Q: What surface does the binder cover on this target, the phage XkdN-like protein from Megamonas?

A: It covers a mostly helical patch with adjoining loops, where hydrophobic side chains lie among polar and charged ones.

Q: Here is the target: MKIDTTNTLTESQINDWKKQYKKIYKSIVGEEVIIWRKLKRSEYIDIMTNSSFKDDDSNKSPYLRQDAIVKMCCLYPSNMDEIIEENGALSTYISDEIMLKSGFEITATTEM

And here is the starting design, a 64-residue minibinder: MTAIEKVEQKIKEAEESLERLSKLKKNAKDEAEKHAYRRAFNFVLFARANAQIILERLKKEAAQ

A model of the two together, with the target as the first chain:
């Protein structure tokens, strides 16, 4: 008998994450449910300056940074690396949502 | 054109694209178009970040 509890989402776990983080978010992409948190300032700086994501040909670096954002902020599921690999565009979608909620959309800038 | 100058041009082009995409996103007619421009904006932002890292490395090497 196969027990599939390694990736089970519970209310207790959700409540623990709400206590630990200021806000958490749920995204539903197809059949995947993904719980994530916002980037901290230090994490954003690391993602934008970390030379381990550098690609001299410049083709892969944006995708590697997307993956890094998702892996850093993802709270659920625990096998996110596998899900990203099996769903080729997922990191683009989820990282965009994370960026938006982390304050990378300014509603207005006005001249005083 | 030097390697430094080529990378500086890539950064300039990325900055121009970011400004254009920001305007397109602001003026998007519906949520689907807004999301598409936001995704493009974030992609170019990451590409510029890569170019900035390369430029810093090249400038360090030239100063040695």
């Amino acid at each position: 008998m196969k027990i599939d509890t390694t990736n089970t989402l519970t209310e207790s776990q959700i409540n623990d994450w709400k206590k630990q983080y200021k806000k958490i978010y749920k995204s539903i992409v197809g059949e995947e449910v993904i719980i994530w948190r916002k980037l901290k300032r230090s994490e954003y700086i690391d993602i934008m300056t970390n030379s381990s994501f550098k690609d001299d040909d410049s083709n892969k670096s944006p995708y590697l940074r997307q993956d890094a954002i998702v892996k850093m902020c993802c709270l659920y599921p625990s096998n996110m690396d596998e899900i990203i690999e099996e769903n080729g565009a997922l990191s683009t979608y989820i990282s965009d949502e994370i960026m938006l909620k982390s304050g990378f959309e300014i509603t207005a800038t006005t001249e005083m | 054109m030097t390697a430094i100058e080529k990378v500086e041009q890539k950064i300039k082009e990325a900055e121009e694209s970011l400004e254009r995409l920001s305007k397109l996103k602001k003026n998007a007619k519906d949520e689907a178009e807004k999301h598409a421009y936001r995704r493009a904006f974030n992609f170019v932002l990451f590409a510029r970040a890569n170019a900035q890292i390369i430029l810093e490395r090249l400038k360090k090497e030239a100063a040695q």

How should I read the outcomes?

A: Every structure and outcome is a computed prediction, not a laboratory measurement. Edits are always to the binder, and each round is compared with the parent, the best design so far.

Q: Round 1 makes L45G+R57Q. What happens?

A: It comes out behind in the prediction. Both edits lie in the binder's second helix, where glycine may be destabilizing. Neither the start nor this variant has a reliable pose, so contacts offer no explanation.

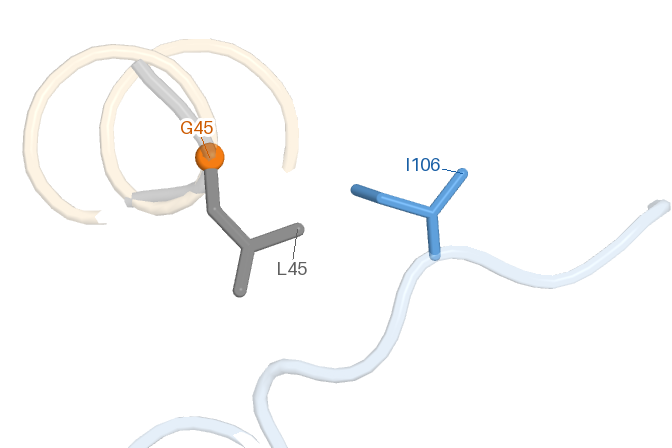
L45G near target I106, with the old binder laid onto the new pose; close-ups show old side chains gray, new ones orange and target residues blue. These views use one predicted model apiece and draw its polar contacts as dashes; the text goes by what most predictions agree on, which may be fewer bonds.

Q: Round 2 tries R39E+N42L+L45E.

A: Predicted affinity falls. The second helix becomes more acidic and trades an amide for leucine, but its placement remains too uncertain to say why that hurts.

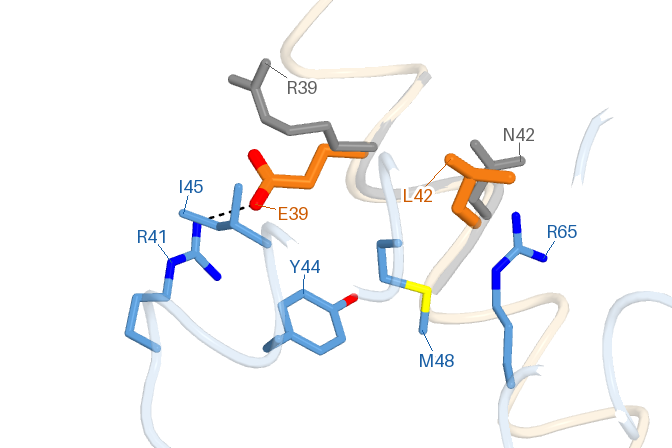
N42L and R39E near target Y44, M48 and R65, with the old binder laid onto the new pose.

Q: And K25H+N50S in round 3?

A: Predicted affinity rises, and this becomes the parent. A credible pose emerges: binder H25, in the first helix, rests against target I106, while binder S50, in the second, hydrogen-bonds to target S61 and R65. A small hydroxyl plausibly suits that polar spot, though the two edits cannot be credited separately.

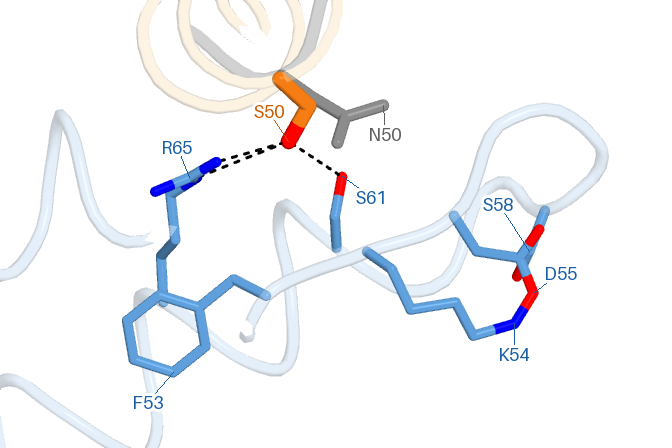
N50S with target F53, S58, S61 and R65.

Q: What about round 4, N42M+A49L+S50D?

A: This one comes out behind in the prediction, with no dependable pose. In the parent, binder N42 hydrogen-bonds to target D96, and binder A49 sits against target M48. Methionine cannot replace that bond, leucine needs more room, and aspartate alters the serine site facing target S61 and R65. Any of these could matter.

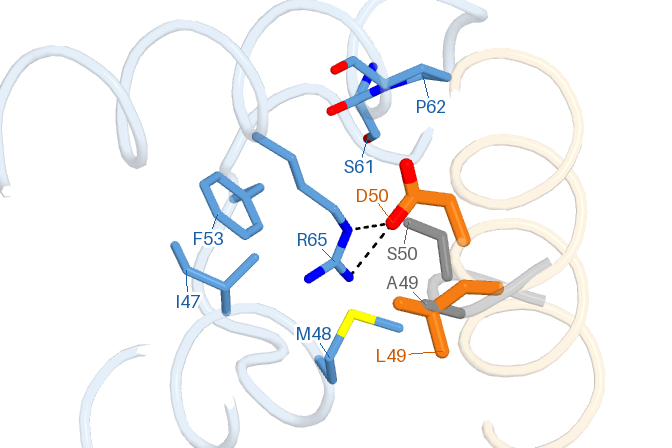
S50D and A49L with target M48, S61 and R65.

Q: Round 5 brings K12R+F41Y+Q52Y.

A: It comes out ahead in the prediction, and all three edits are kept. Binder Y41 leans on target I106 as the phenylalanine did, preserving an aromatic face against a hydrophobic side chain. Binder positions 12 and 52 make no lasting target contact before or after, so the contacts leave the gain unexplained.

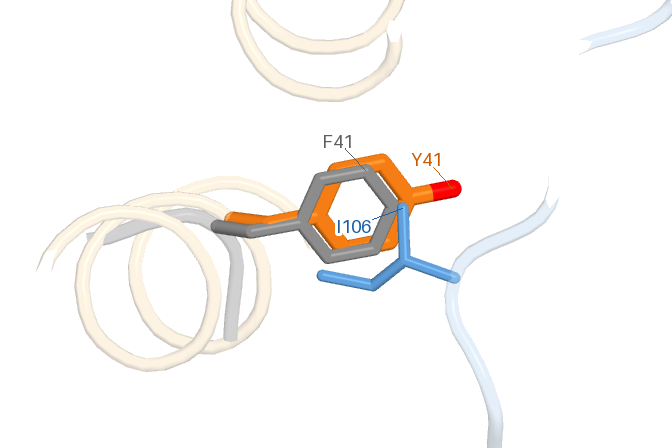
F41Y beside target I106.

Q: How does Y37P+R39F+F43P fare with A49M added, in round 6?

A: Predicted affinity falls sharply, and the pose becomes unreliable. In the parent, binder Y37 grazes target I106, binder R39 lies against target Y93 and D96, and binder F43 covers target P62 and Y63. Prolines interrupt helical backbone bonding and probably distort this stretch, while methionine may crowd target M48.

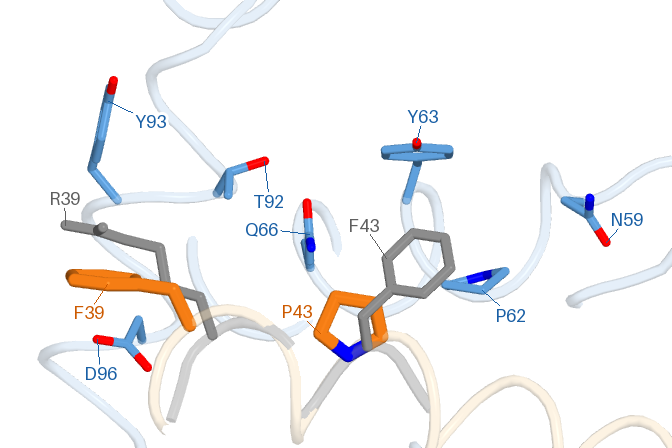
R39F and F43P near target P62, Y63, Y93 and D96, with the variant laid onto the parent's pose.

Q: Round 7 is S22A+K26A+H35N.

A: Predicted affinity rises, making this the new parent. Binder S22 gives up hydrogen bonds to the backbone of target T107 and A108, and the alanine only brushes target I106. Binder positions 26 and 35 have no persistent target contact either way. Alanine may steady the first helix, but the contacts do not account for the improvement.

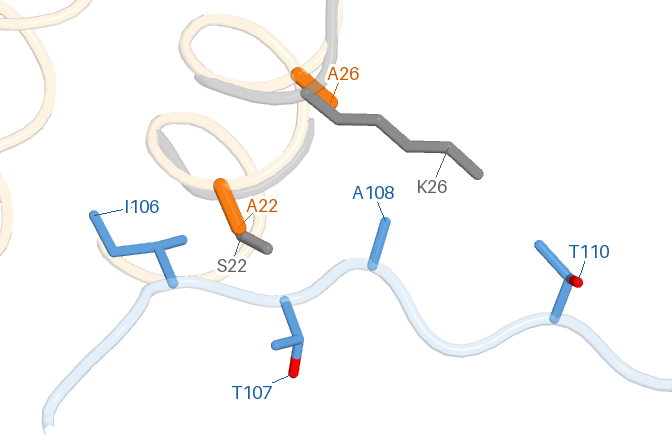
S22A and K26A with target I106, T107 and A108.

Q: What follows from Y37F+Y41E+A49R+S50A in round 8?

A: The variant comes out far behind in the prediction, lacking a trustworthy pose. Charges replace the binder groups that met hydrophobic target I106 and M48, and alanine at binder position 50 has no hydroxyl for target S61 and R65. These seem likelier causes than the mild change at binder position 37.

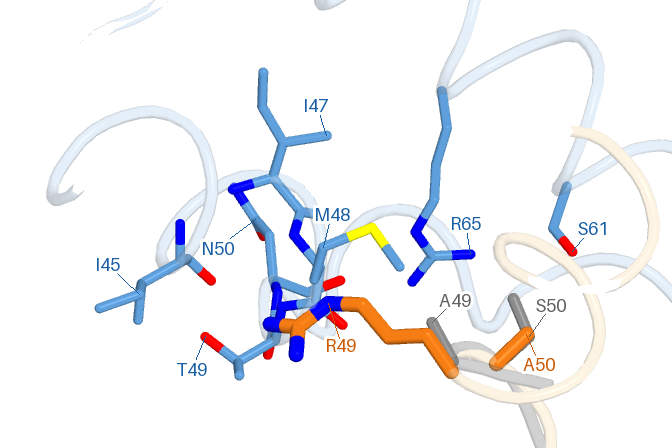
A49R and S50A near target M48, S61 and R65, with the variant laid onto the parent's pose.

Q: Round 9 tests A26G+N42H+F43L.

A: Predicted affinity falls. Binder H42 keeps the asparagine's contact with target M99 but loses its hydrogen bond to target D96. Binder L43 still meets target P62 and Y63 and adds Q66, while binder R39 gains a salt bridge to target D96 and leaves Y93. The lost bond, or glycine loosening the first helix, may outweigh the additions.

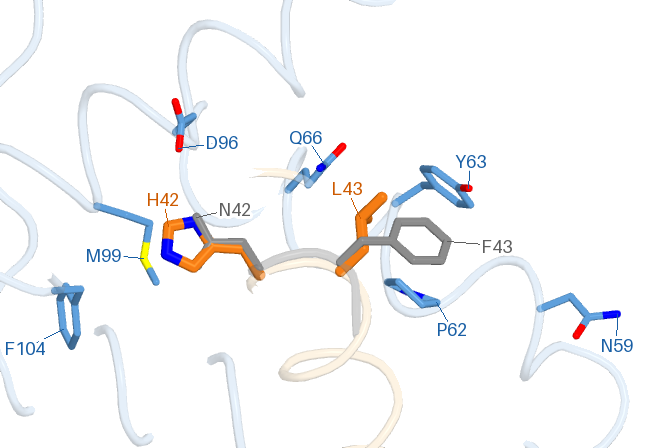
F43L and N42H with target P62, Y63, Q66, D96 and M99.

Q: And round 10, R39W+L45I+S50E?

A: There is a steep fall in predicted affinity. Binder E50 hydrogen-bonds to target S61 and forms a salt bridge with target R65, yet binder F46 loses its backbone hydrogen bond to that arginine. Binder W39 only skims target D96, and binder I45 only skims target Y44 and M48, where the old residues packed against D96 and M48. A new charge pair apparently cannot make up for a looser fit.

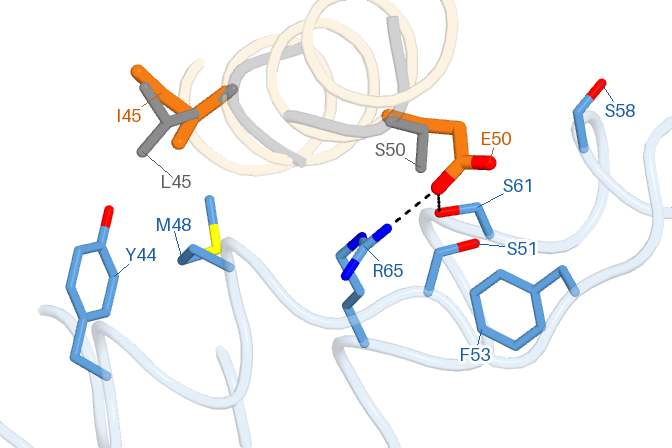
S50E and L45I with target Y44, M48, S61 and R65.

Q: Round 11 makes Y37I+N42Q+A49Y.

A: It lands far behind in the prediction, and its placement is uncertain. Glutamine keeps the amide of binder N42 but holds it farther out, perhaps spoiling the bond to target D96. Tyrosine may be too bulky beside target M48, and isoleucine replaces a ring that only just reached target I106.

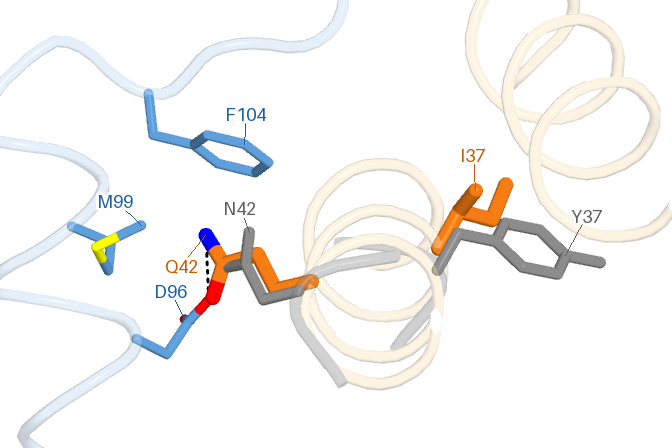
N42Q and Y37I with target D96, M99 and F104.

Q: What about R38K+F43M+L45I in round 12?

A: Predicted affinity drops a long way, and no clear pose remains. Binder R38 had formed a salt bridge with target D96 while lying along target L100 and I106. Lysine keeps the charge but lacks the flat guanidinium group. The binder also loses its ring over target P62 and Y63 and changes shape against target M48, so shape may matter as much as chemical class.

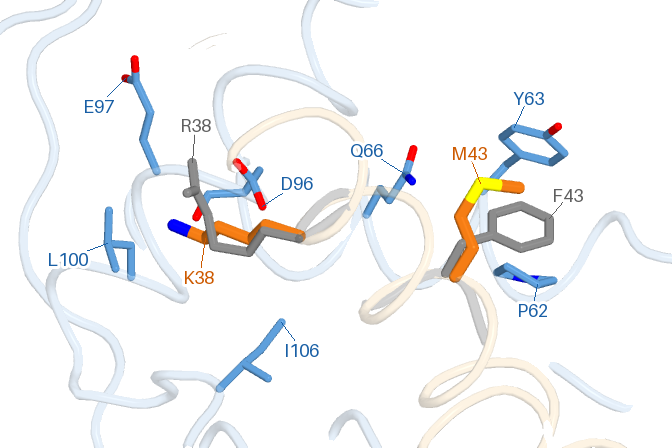
F43M and R38K near target P62, Y63, D96 and L100, with the variant laid onto the parent's pose.

Q: Round 13 tries H25Y+F43M+A49E+S50Y.

A: The prediction puts it far behind, without a settled pose. A larger ring replaces the histidine at target I106, the ring over target P62 and Y63 goes, a charge arrives beside target M48, and tyrosine displaces the serine at target S61 and R65. Crowding is plausible, but no edit is isolated.

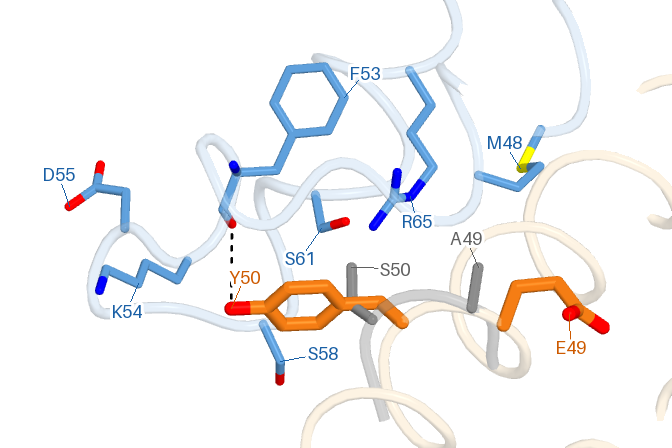
S50Y and A49E with target M48, S61 and R65.

Q: How does round 14 go, with Y37R+L45G+A49V?

A: Predicted affinity falls. Binder V49 still touches target M48, but binder G45 cannot, and binder R37 loses the light touch on target I106. Binder F46 also loses its backbone bond to target R65, and binder I53 leaves target T49. Removing the leucine may unsettle packing along the helix.

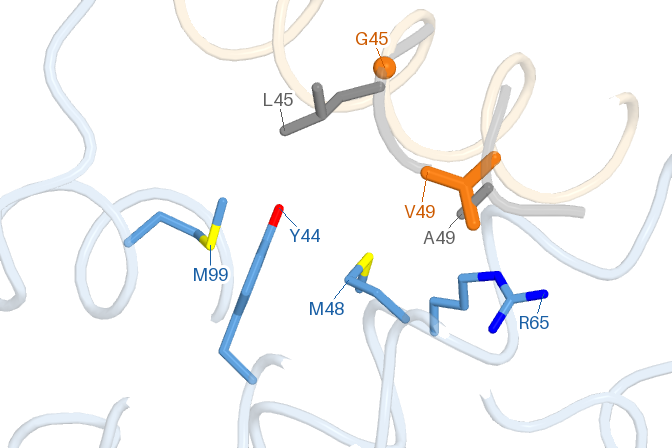
A49V and L45G with target Y44, M48 and R65.

Q: Round 15 is A22M+F43Y.

A: It comes out behind in the prediction. Binder M22 packs against target I106 and A108, more than alanine manages, and binder Y43 retains target P62 and Y63. The contacts do not explain the decline, and added contact is evidently no guarantee of a gain.

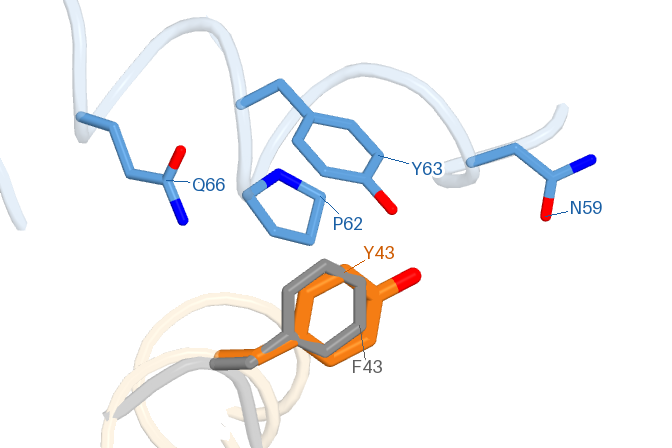
F43Y with target P62, Y63 and Q66.

Q: And V7T+L18M+E19A+A51L in round 16?

A: This comes out ahead in the prediction and takes over as the parent. Three edits lie in the first helix and A51L in the second, and none of these positions steadily touches the target before or after. Any benefit is presumably indirect, perhaps through the binder's own packing.

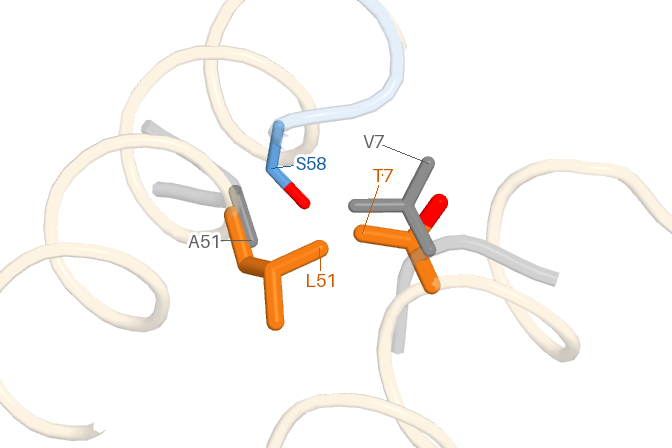
A51L and V7T, with target S58.

Q: Round 17 brings Y41L+L51F+R57P.

A: Predicted affinity falls heavily. Binder L41 still meets target I106, and binder positions 51 and 57 remain without regular target contact, so the interface shows no obvious cause. Proline may disrupt the second helix, though the lost tyrosine or added phenylalanine could contribute.

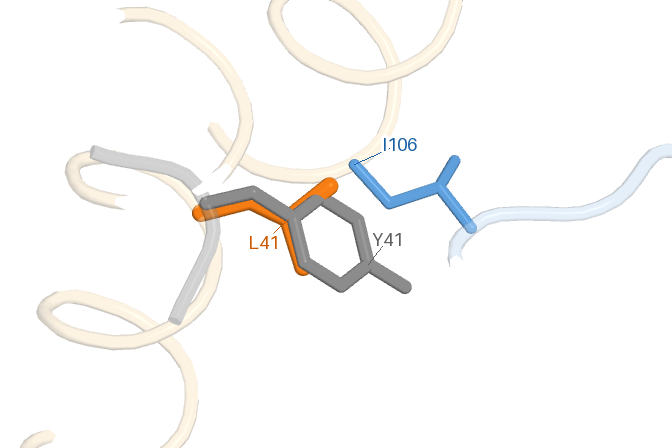
Y41L beside target I106.

Q: What does Y41I+A47E+S50H+I54V do in round 18?

A: It comes out far behind in the prediction. Binder I41 keeps target I106, and binder E47 presses on target P62, which alanine only grazed. Binder H50, however, packs against target S58 and S61 without the serine's hydrogen bonds. Binder V54 no longer reaches target D56, and the binder F46 backbone bond to target R65 disappears. Larger residues may be prying this region apart.

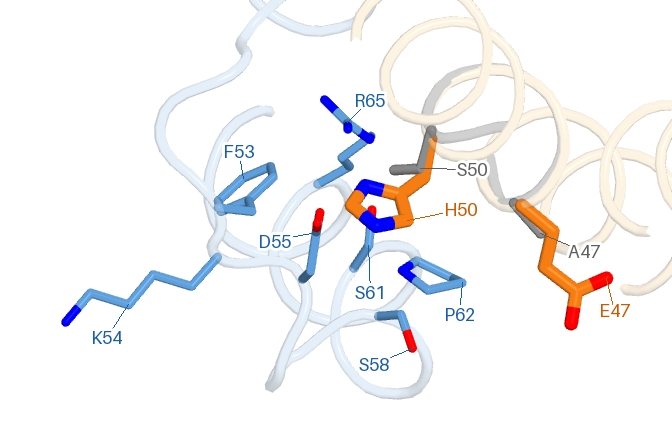
S50H and A47E with target S58, S61, P62 and R65.

Q: Round 19 makes R38I+Y41M+F43D.

A: The fall in predicted affinity is large, and the pose is no longer credible. Isoleucine cannot form the salt bridge to target D96, methionine removes the ring at target I106, and aspartate puts a charge against target P62 and Y63. Together they probably undermine several anchors.

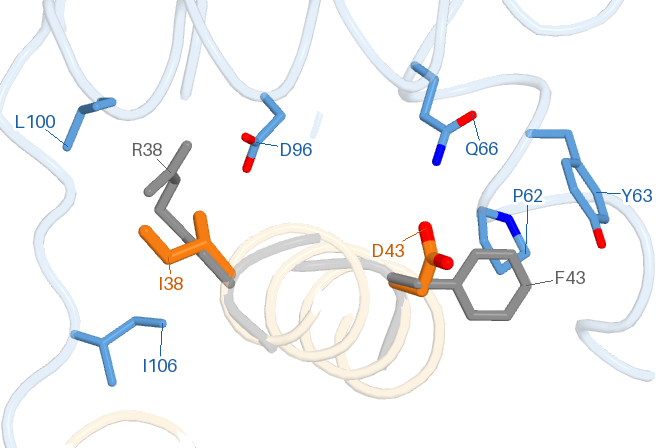
R38I and F43D near target P62, Y63, D96 and I106, with the variant laid onto the parent's pose.

Q: Which design is best overall?

A: The one from round 16, which also carries the edits of rounds 3, 5 and 7. It is far ahead of the start in the prediction, with a confidently modelled interface.

Its sequence is: MTAIEKTEQKIREAEESMARLAKLHANAKDEAEKNAYRRAYNFVLFARASLYIILERLKKEAAQ

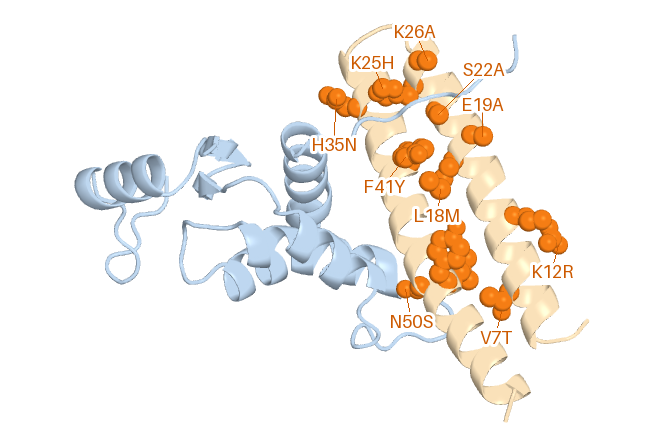
The final complex, with the target pale blue, the binder pale orange and side chains that differ from the start as orange spheres.

Q: So what does this target want from a binder?

A: The predictions favor an intact second helix carrying most of the interface. Binder F46, never edited, is central: it packs among target M48, P62, R65, Q66, I69 and M99, and its backbone bonds to R65. Around target D96, they favor binder R38 for the salt bridge, R39 for packing and N42 for a hydrogen bond. They favor rings at binder H25 and Y41 against target I106, and at binder F43 against target P62 and Y63.

Further along, binder L45 and a small A49 cover target M48, and a compact S50 bonds to target S61 and R65. Binder I53 rests on target T49 and S51, and binder I54 on target D56.

The predictions disfavor proline or glycine in the helices, bulk or charge at binder positions 49 and 50, and acidic replacements for the rings. Because every round combines edits, these preferences are inferred from patterns.